An antitoxin of the VbhA family from Hymenobacter poses a problem of mixed chemistry. Its helices and loops present aromatic and aliphatic side chains among charged groups and exposed backbone, so a binder must cover the nonpolar surface without stranding the polar atoms. All structures and binding outcomes here come from computation, and none has been measured.

The target's sequence is: MACSLFTPIPDELPAAERAARRKRQRHAEWGIAVARLGGTEPCRAIVQELQRYIDGEVSLQQLAGQDELPRPSARVLEATRQREEFSR

The starting design, a 69-residue minibinder with three helices, is: SASGPLSPEDEAIVDELVRATRRESALIRAAGGSERLKRRLIRSLLQYAYVSPAVQERVRARLRELRAQ

Predicted starting complex, target first:
Amino acid sequence: MACSLFTPIPDELPAAERAARRKRQRHAEWGIAVARLGGTEPCRAIVQELQRYIDGEVSLQQLAGQDELPRPSARVLEATRQREEFSR
Amino acid sequence: SASGPLSPEDEAIVDELVRATRRESALIRAAGGSERLKRRLIRSLLQYAYVSPAVQERVRARLRELRAQ
């Protein structure tokens, strides 16, 4: 297993927050894995931004709201809504 | 897992993600590895981060197959 690209989640955080950060880290790692399979290596700046997402400093909506990004279809937004409820 | 059948809705999501990833990756290569375009691709993939694990695995499987060709 390759070393993690991301800072370890502090043990002293509340269990719910640790679980939420672990979930966001899995999602960030999935996005990186998909990009790599397409032939794209992430740069340091992107990893740093994903670290902020994992830490809860930026939300998924803030990341997805960039004007230059393709918008997900309505079906994708609906399919992911249930999972985000669990994270609150 | 990647072994079970997906609903038509989930298959459409897989197709959308696979197609978008390949298109953006080709644009990045044509641009010489543009950091801005790399950031765009990864941010767009995060918009799909909460799709089911089965969809996530299927996307990876499809891309791995296509890369092997």

Each trial edits the incumbent, the best design so far, and is compared with it. Edits always name binder residues.

Trial 1, Q56I in helix 3, makes the design much less likely to bind, by the model. Q56 lies against target W30 and hydrogen-bonds to it through the binder's backbone. Isoleucine keeps the contact without the bond, and binder L17 and Y48 also lose touch with W30. A side chain branched at the beta carbon may sit poorly in this helix beside the indole ring.

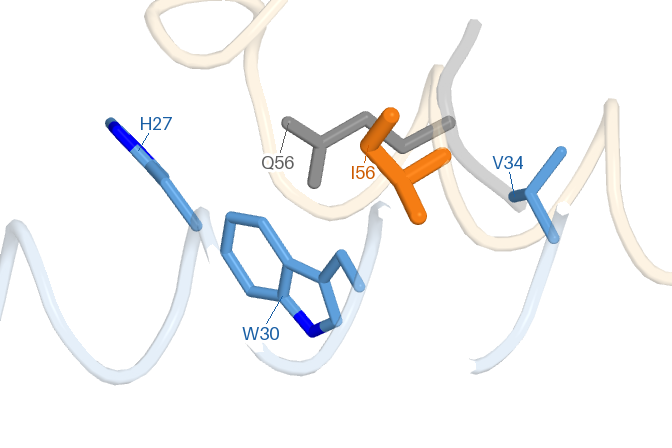
Q56I beside target H27, W30 and V34, with the old side chain gray, the new one orange and target residues blue. Here and below, any dashes link polar atoms that lie close in one sampled model; the discussion ignores those that don't recur across predictions.

In trial 2, R60V leaves the predicted chance of binding about the same, and the incumbent stays. The arginine, a turn further along helix 3, reaches target W30 and L37, whereas valine reaches only L37. Contact with W30 from this position appears dispensable.

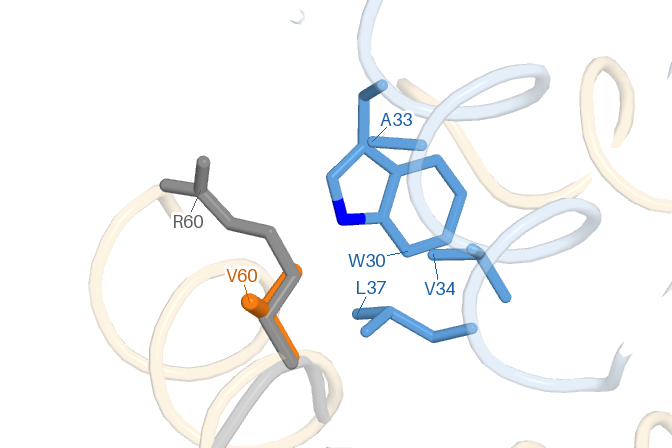
R60V with target W30, A33, V34 and L37.

Trial 3 brings Y50G to the loop after helix 2, and the design, now more likely to bind by the model, becomes the incumbent. Tyrosine touches target H27, L60, T80 and E84. Glycine gives these up for a hydrogen bond from its backbone to target R83, while binder L46 gains target H27 and A28. Less bulk and a freer backbone may let the end of the helix settle.

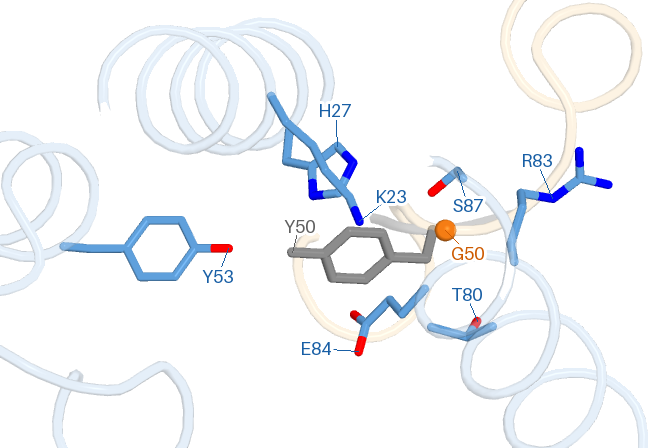
Y50G amid target H27, Y53, T80, R83 and E84.

With R40W in helix 2, trial 4 yields a design that the model finds less likely to bind. Arginine rests on target L69, and tryptophan adds P70, but binder L41 loses target A35. This target loop carries acidic residues, which may suit a flexible cation better than a bulky ring.

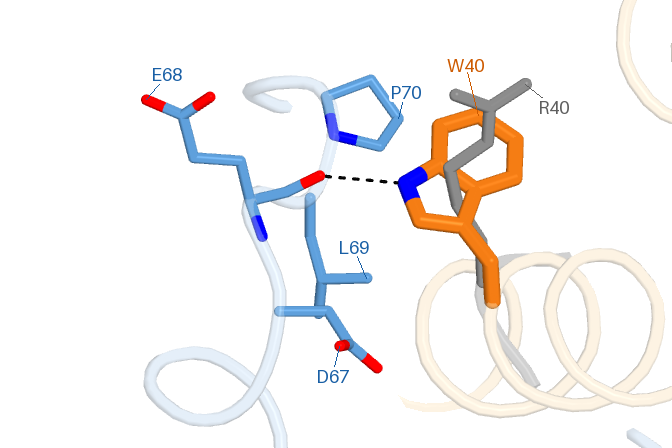
R40W near target D67, E68, L69 and P70.

Trial 5, S44V in helix 2, makes no appreciable difference to the prediction and is not kept. Both side chains touch target P70. Binder R40 and Q47 gain hydrogen bonds to the target's backbone while binder K38 loses one, so the rearrangements may cancel.

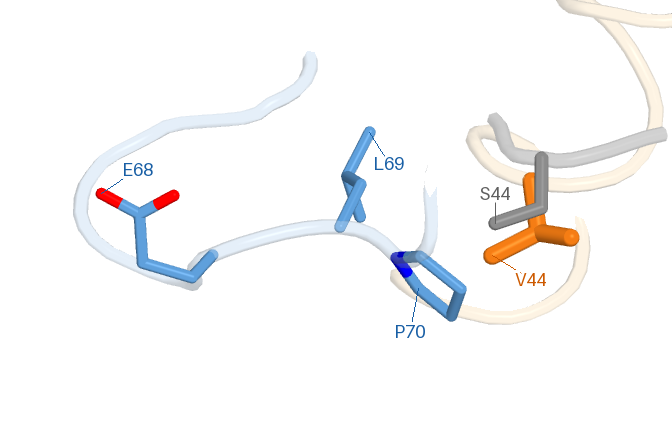
S44V beside target E68, L69 and P70.

In trial 6, the model rates L63Y in helix 3 far less likely to bind. Leucine meets target L37, and tyrosine extends to G38, at the end of the same target helix. Binder R64 loses L37, and binder K38 and I42 also shed contacts. The larger ring plausibly disturbs the way the helices meet.

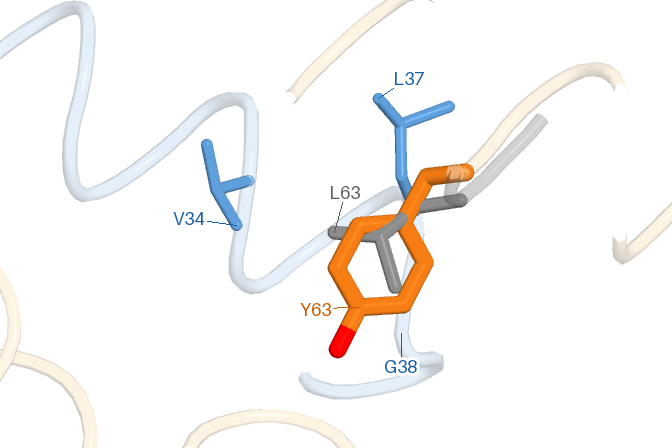
Binder edit L63Y with target V34, L37 and G38.

Q56V, in trial 7, leaves the design much less likely to bind, according to the model. Like isoleucine, valine touches target W30 but forfeits the backbone hydrogen bond. Similar results from side chains of different size support the inference that beta branching is unwelcome here.

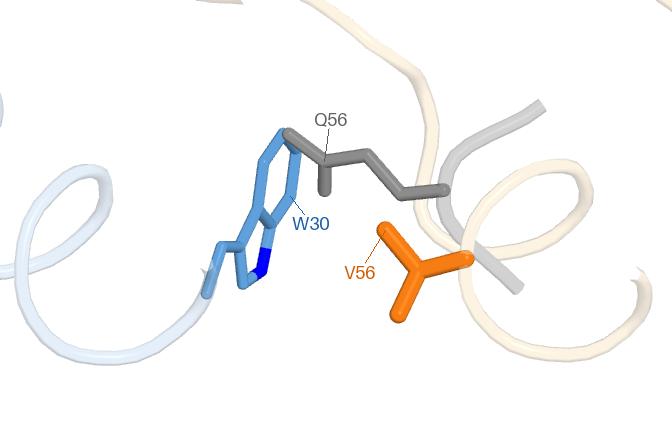
Q56V against target W30.

Trial 8 shortens a side chain in helix 1 with I13V; predicted binding holds level, and the incumbent stands. Either residue contacts target V76, so the extra carbon of isoleucine seems to add little to this nonpolar pairing.

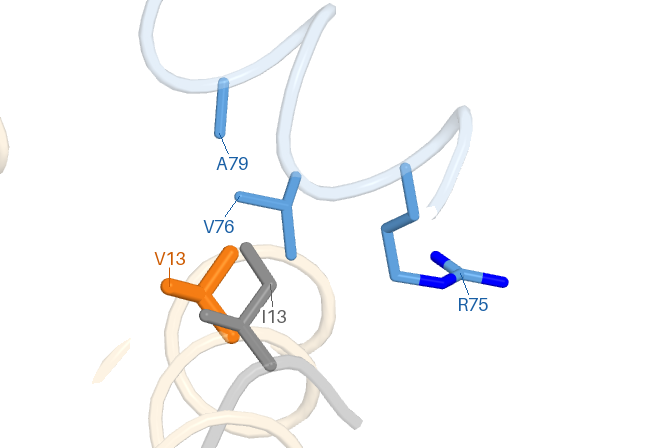
I13V near target R75, V76 and A79.

In trial 9, R43L in helix 2 makes the design more likely to bind, by the model, and is carried forward. R43 forms a salt bridge with target E49 in the starting design, but in the incumbent it only leans on target L63. Leucine nestles among target I46, L60, L63 and L69, and binder R39 and Q47 gain hydrogen bonds to the target's backbone. This aliphatic patch probably prefers a hydrocarbon to a charge that must shed water.

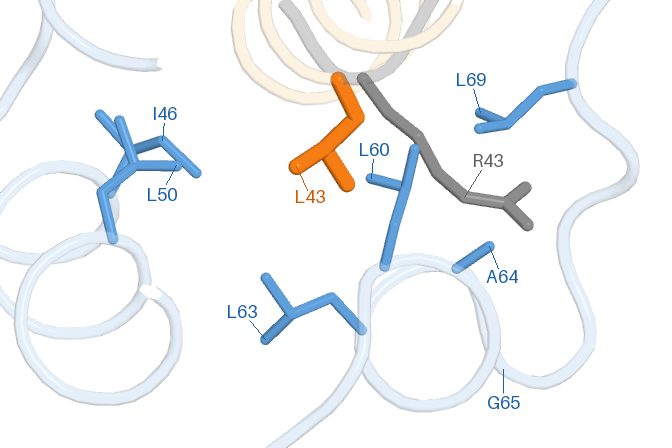
R43L among target I46, L50, L60, L63 and L69.

Trial 10 introduces S44I, which the model judges more likely to bind, giving a new incumbent. Serine by now only grazes target L69 and P70, whereas isoleucine rests against the proline ring. Nearby, binder I42 shifts from target A35 and P42 to I32 and L50. Greater nonpolar reach may explain why isoleucine helps where valine does not, although valine was tried before R43L, so the surroundings differ too.

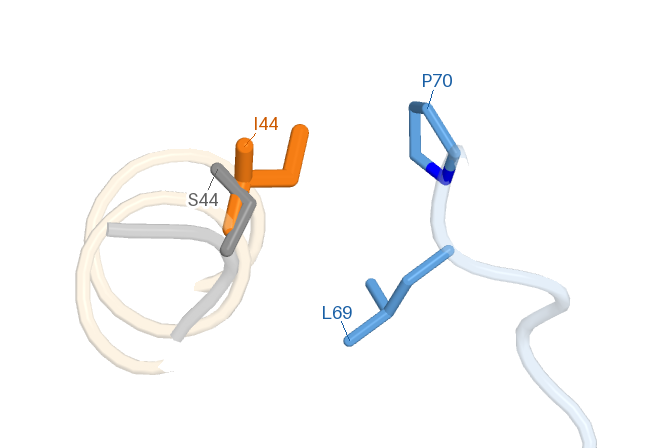
S44I beside target L69 and P70.

The modelled likelihood of binding hardly moves with R67A in trial 11, and arginine is retained. Near the end of helix 3, it lies against target L37, which alanine scarcely reaches. That contact appears peripheral, perhaps because other residues of the helix also cover L37.

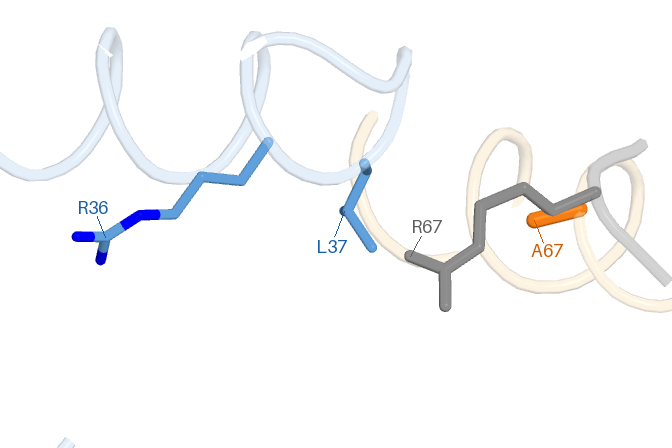
R67A near target R36 and L37.

Trial 12, R60K, is about as likely to bind as the incumbent, by the model, and is set aside. Lysine preserves the charge and the contact with target L37, and adds W30. Together with the valine result, this suggests a tolerant position.

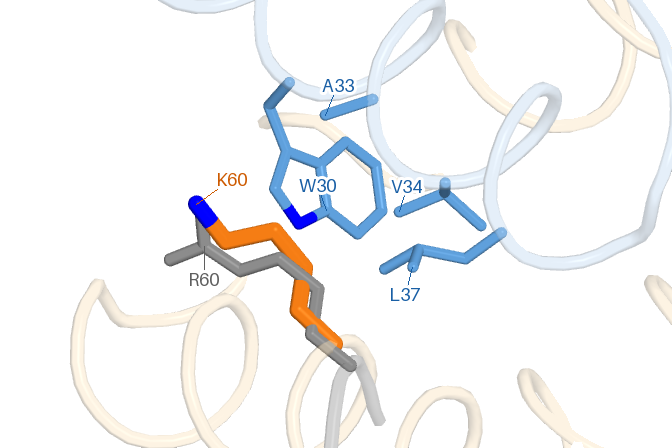
R60K with target W30, A33, V34 and L37.

In trial 13, A49N at the end of helix 2 makes binding less likely in the model. Alanine fits against target H27 and W30, with its backbone hydrogen-bonded to H27. Asparagine keeps the H27 interactions but loses W30, and binder L43 parts from target L60 and L69. A larger, polar group may nudge the helix out of place.

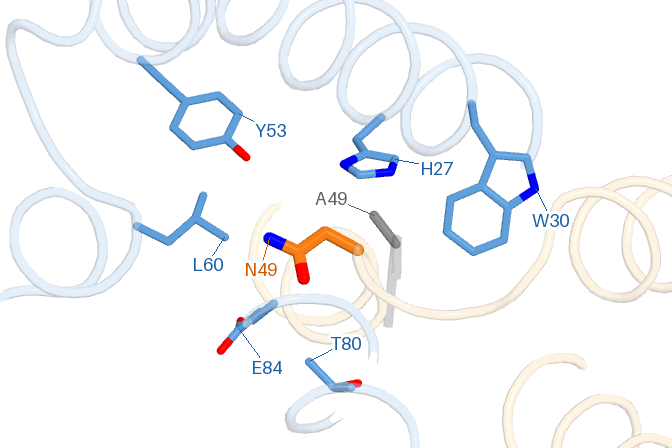
A49N amid target H27, W30, Y53 and L60.

Trial 14 tests R40Y, and the result is less likely to bind, by the model. Arginine now merely brushes target E68, L69 and P70. Tyrosine contacts L69 and P70 and hydrogen-bonds to the E68 backbone, but binder G50 loses its bond to target R83, and binder E16 its packing on target S73. As with tryptophan, local gains seem not to repay the lost charge or the disturbance elsewhere.

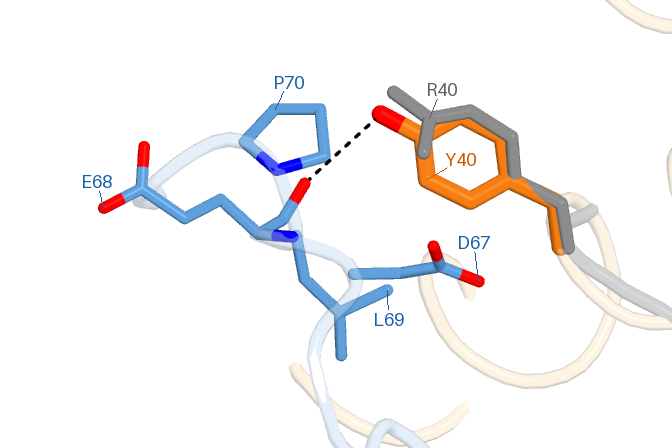
R40Y near target D67, E68, L69 and P70.

E35D, in trial 15, has little effect on the prediction and is not adopted. At the start of helix 2, glutamate touches target C43, while the shorter aspartate keeps the charge and nearly loses the contact. That contact evidently contributes little.

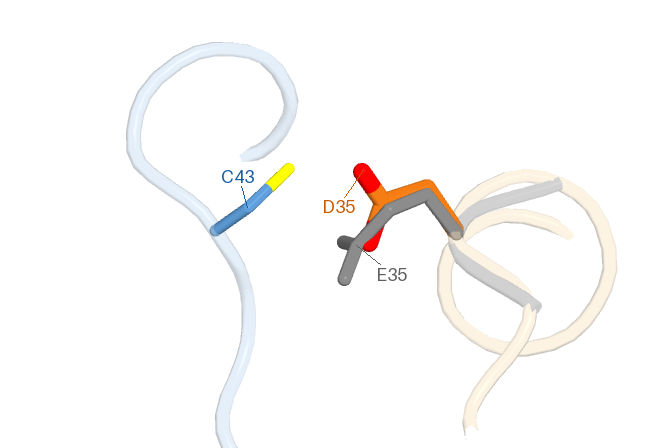
E35D beside target C43.

In trial 16, the model finds Q56M less likely to bind. In this incumbent glutamine simply lies against target W30; methionine does so too and regains the backbone hydrogen bond, while binder Y48 loses W30. The bond alone therefore cannot explain the preference for glutamine. An unbranched chain may account for the milder penalty than with isoleucine or valine, and a polar tip may matter as well.

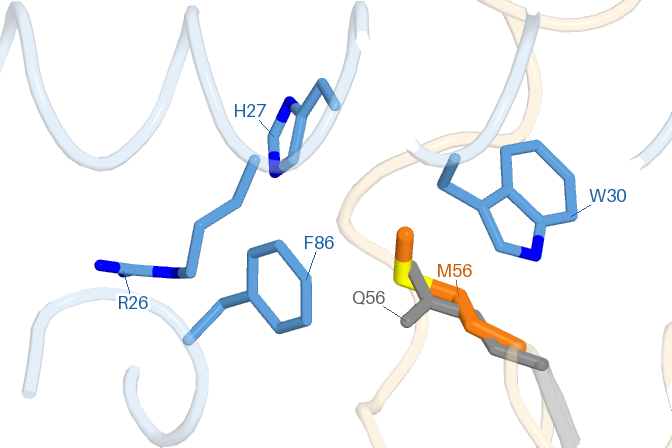
Q56M with target R26, H27, W30 and F86.

Trial 17, L63N, gives a design that is less likely to bind, by the model. Both residues touch target L37, so the contacts alone do not explain the result. An amide is presumably a poorer partner for that leucine, and the tyrosine result suggests that size matters too.

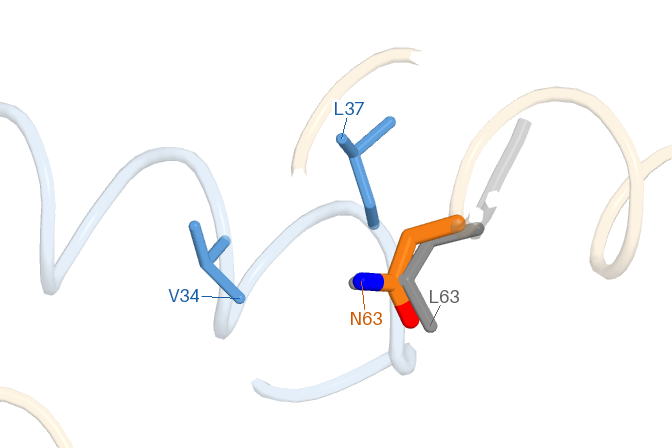
Binder edit L63N with target V34 and L37.

The best design carries Y50G/R43L/S44I. By the model it is far more likely to bind than the starting design, and its interface is predicted with confidence.

Its sequence is: SASGPLSPEDEAIVDELVRATRRESALIRAAGGSERLKRRLILILLQYAGVSPAVQERVRARLRELRAQ

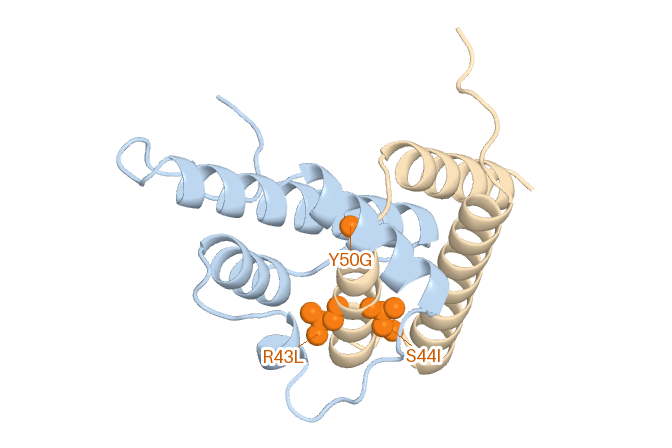
The final complex, with the target pale blue, the binder pale orange and the Y50G/R43L/S44I changes as orange spheres.

The predictions favor a binder whose helix 2 brings aliphatic side chains to the target's nonpolar surface: leucine at 43 for target L60, L63 and L69, and isoleucine at 44 for target P70. Binder I42, L45, L46 and Y48 extend this face, and binder R39 pairs with target E49, though none of these was varied. Where the helix ends, small residues are preferred, with alanine at 49 against target H27 and W30 and glycine at 50 offering its backbone to target R83. On helix 3, the favored residues are glutamine at 56 beside target W30 and leucine at 63 against target L37.

Binder positions 13, 35, 60 and 67 tolerate the substitutions tried. The predictions disfavor aromatic rings at 40, asparagine at 49, tyrosine or asparagine at 63, and nonpolar replacements at 56, above all beta-branched ones. At this site they reward a side chain of suitable size and polarity more reliably than one that simply touches more of the target.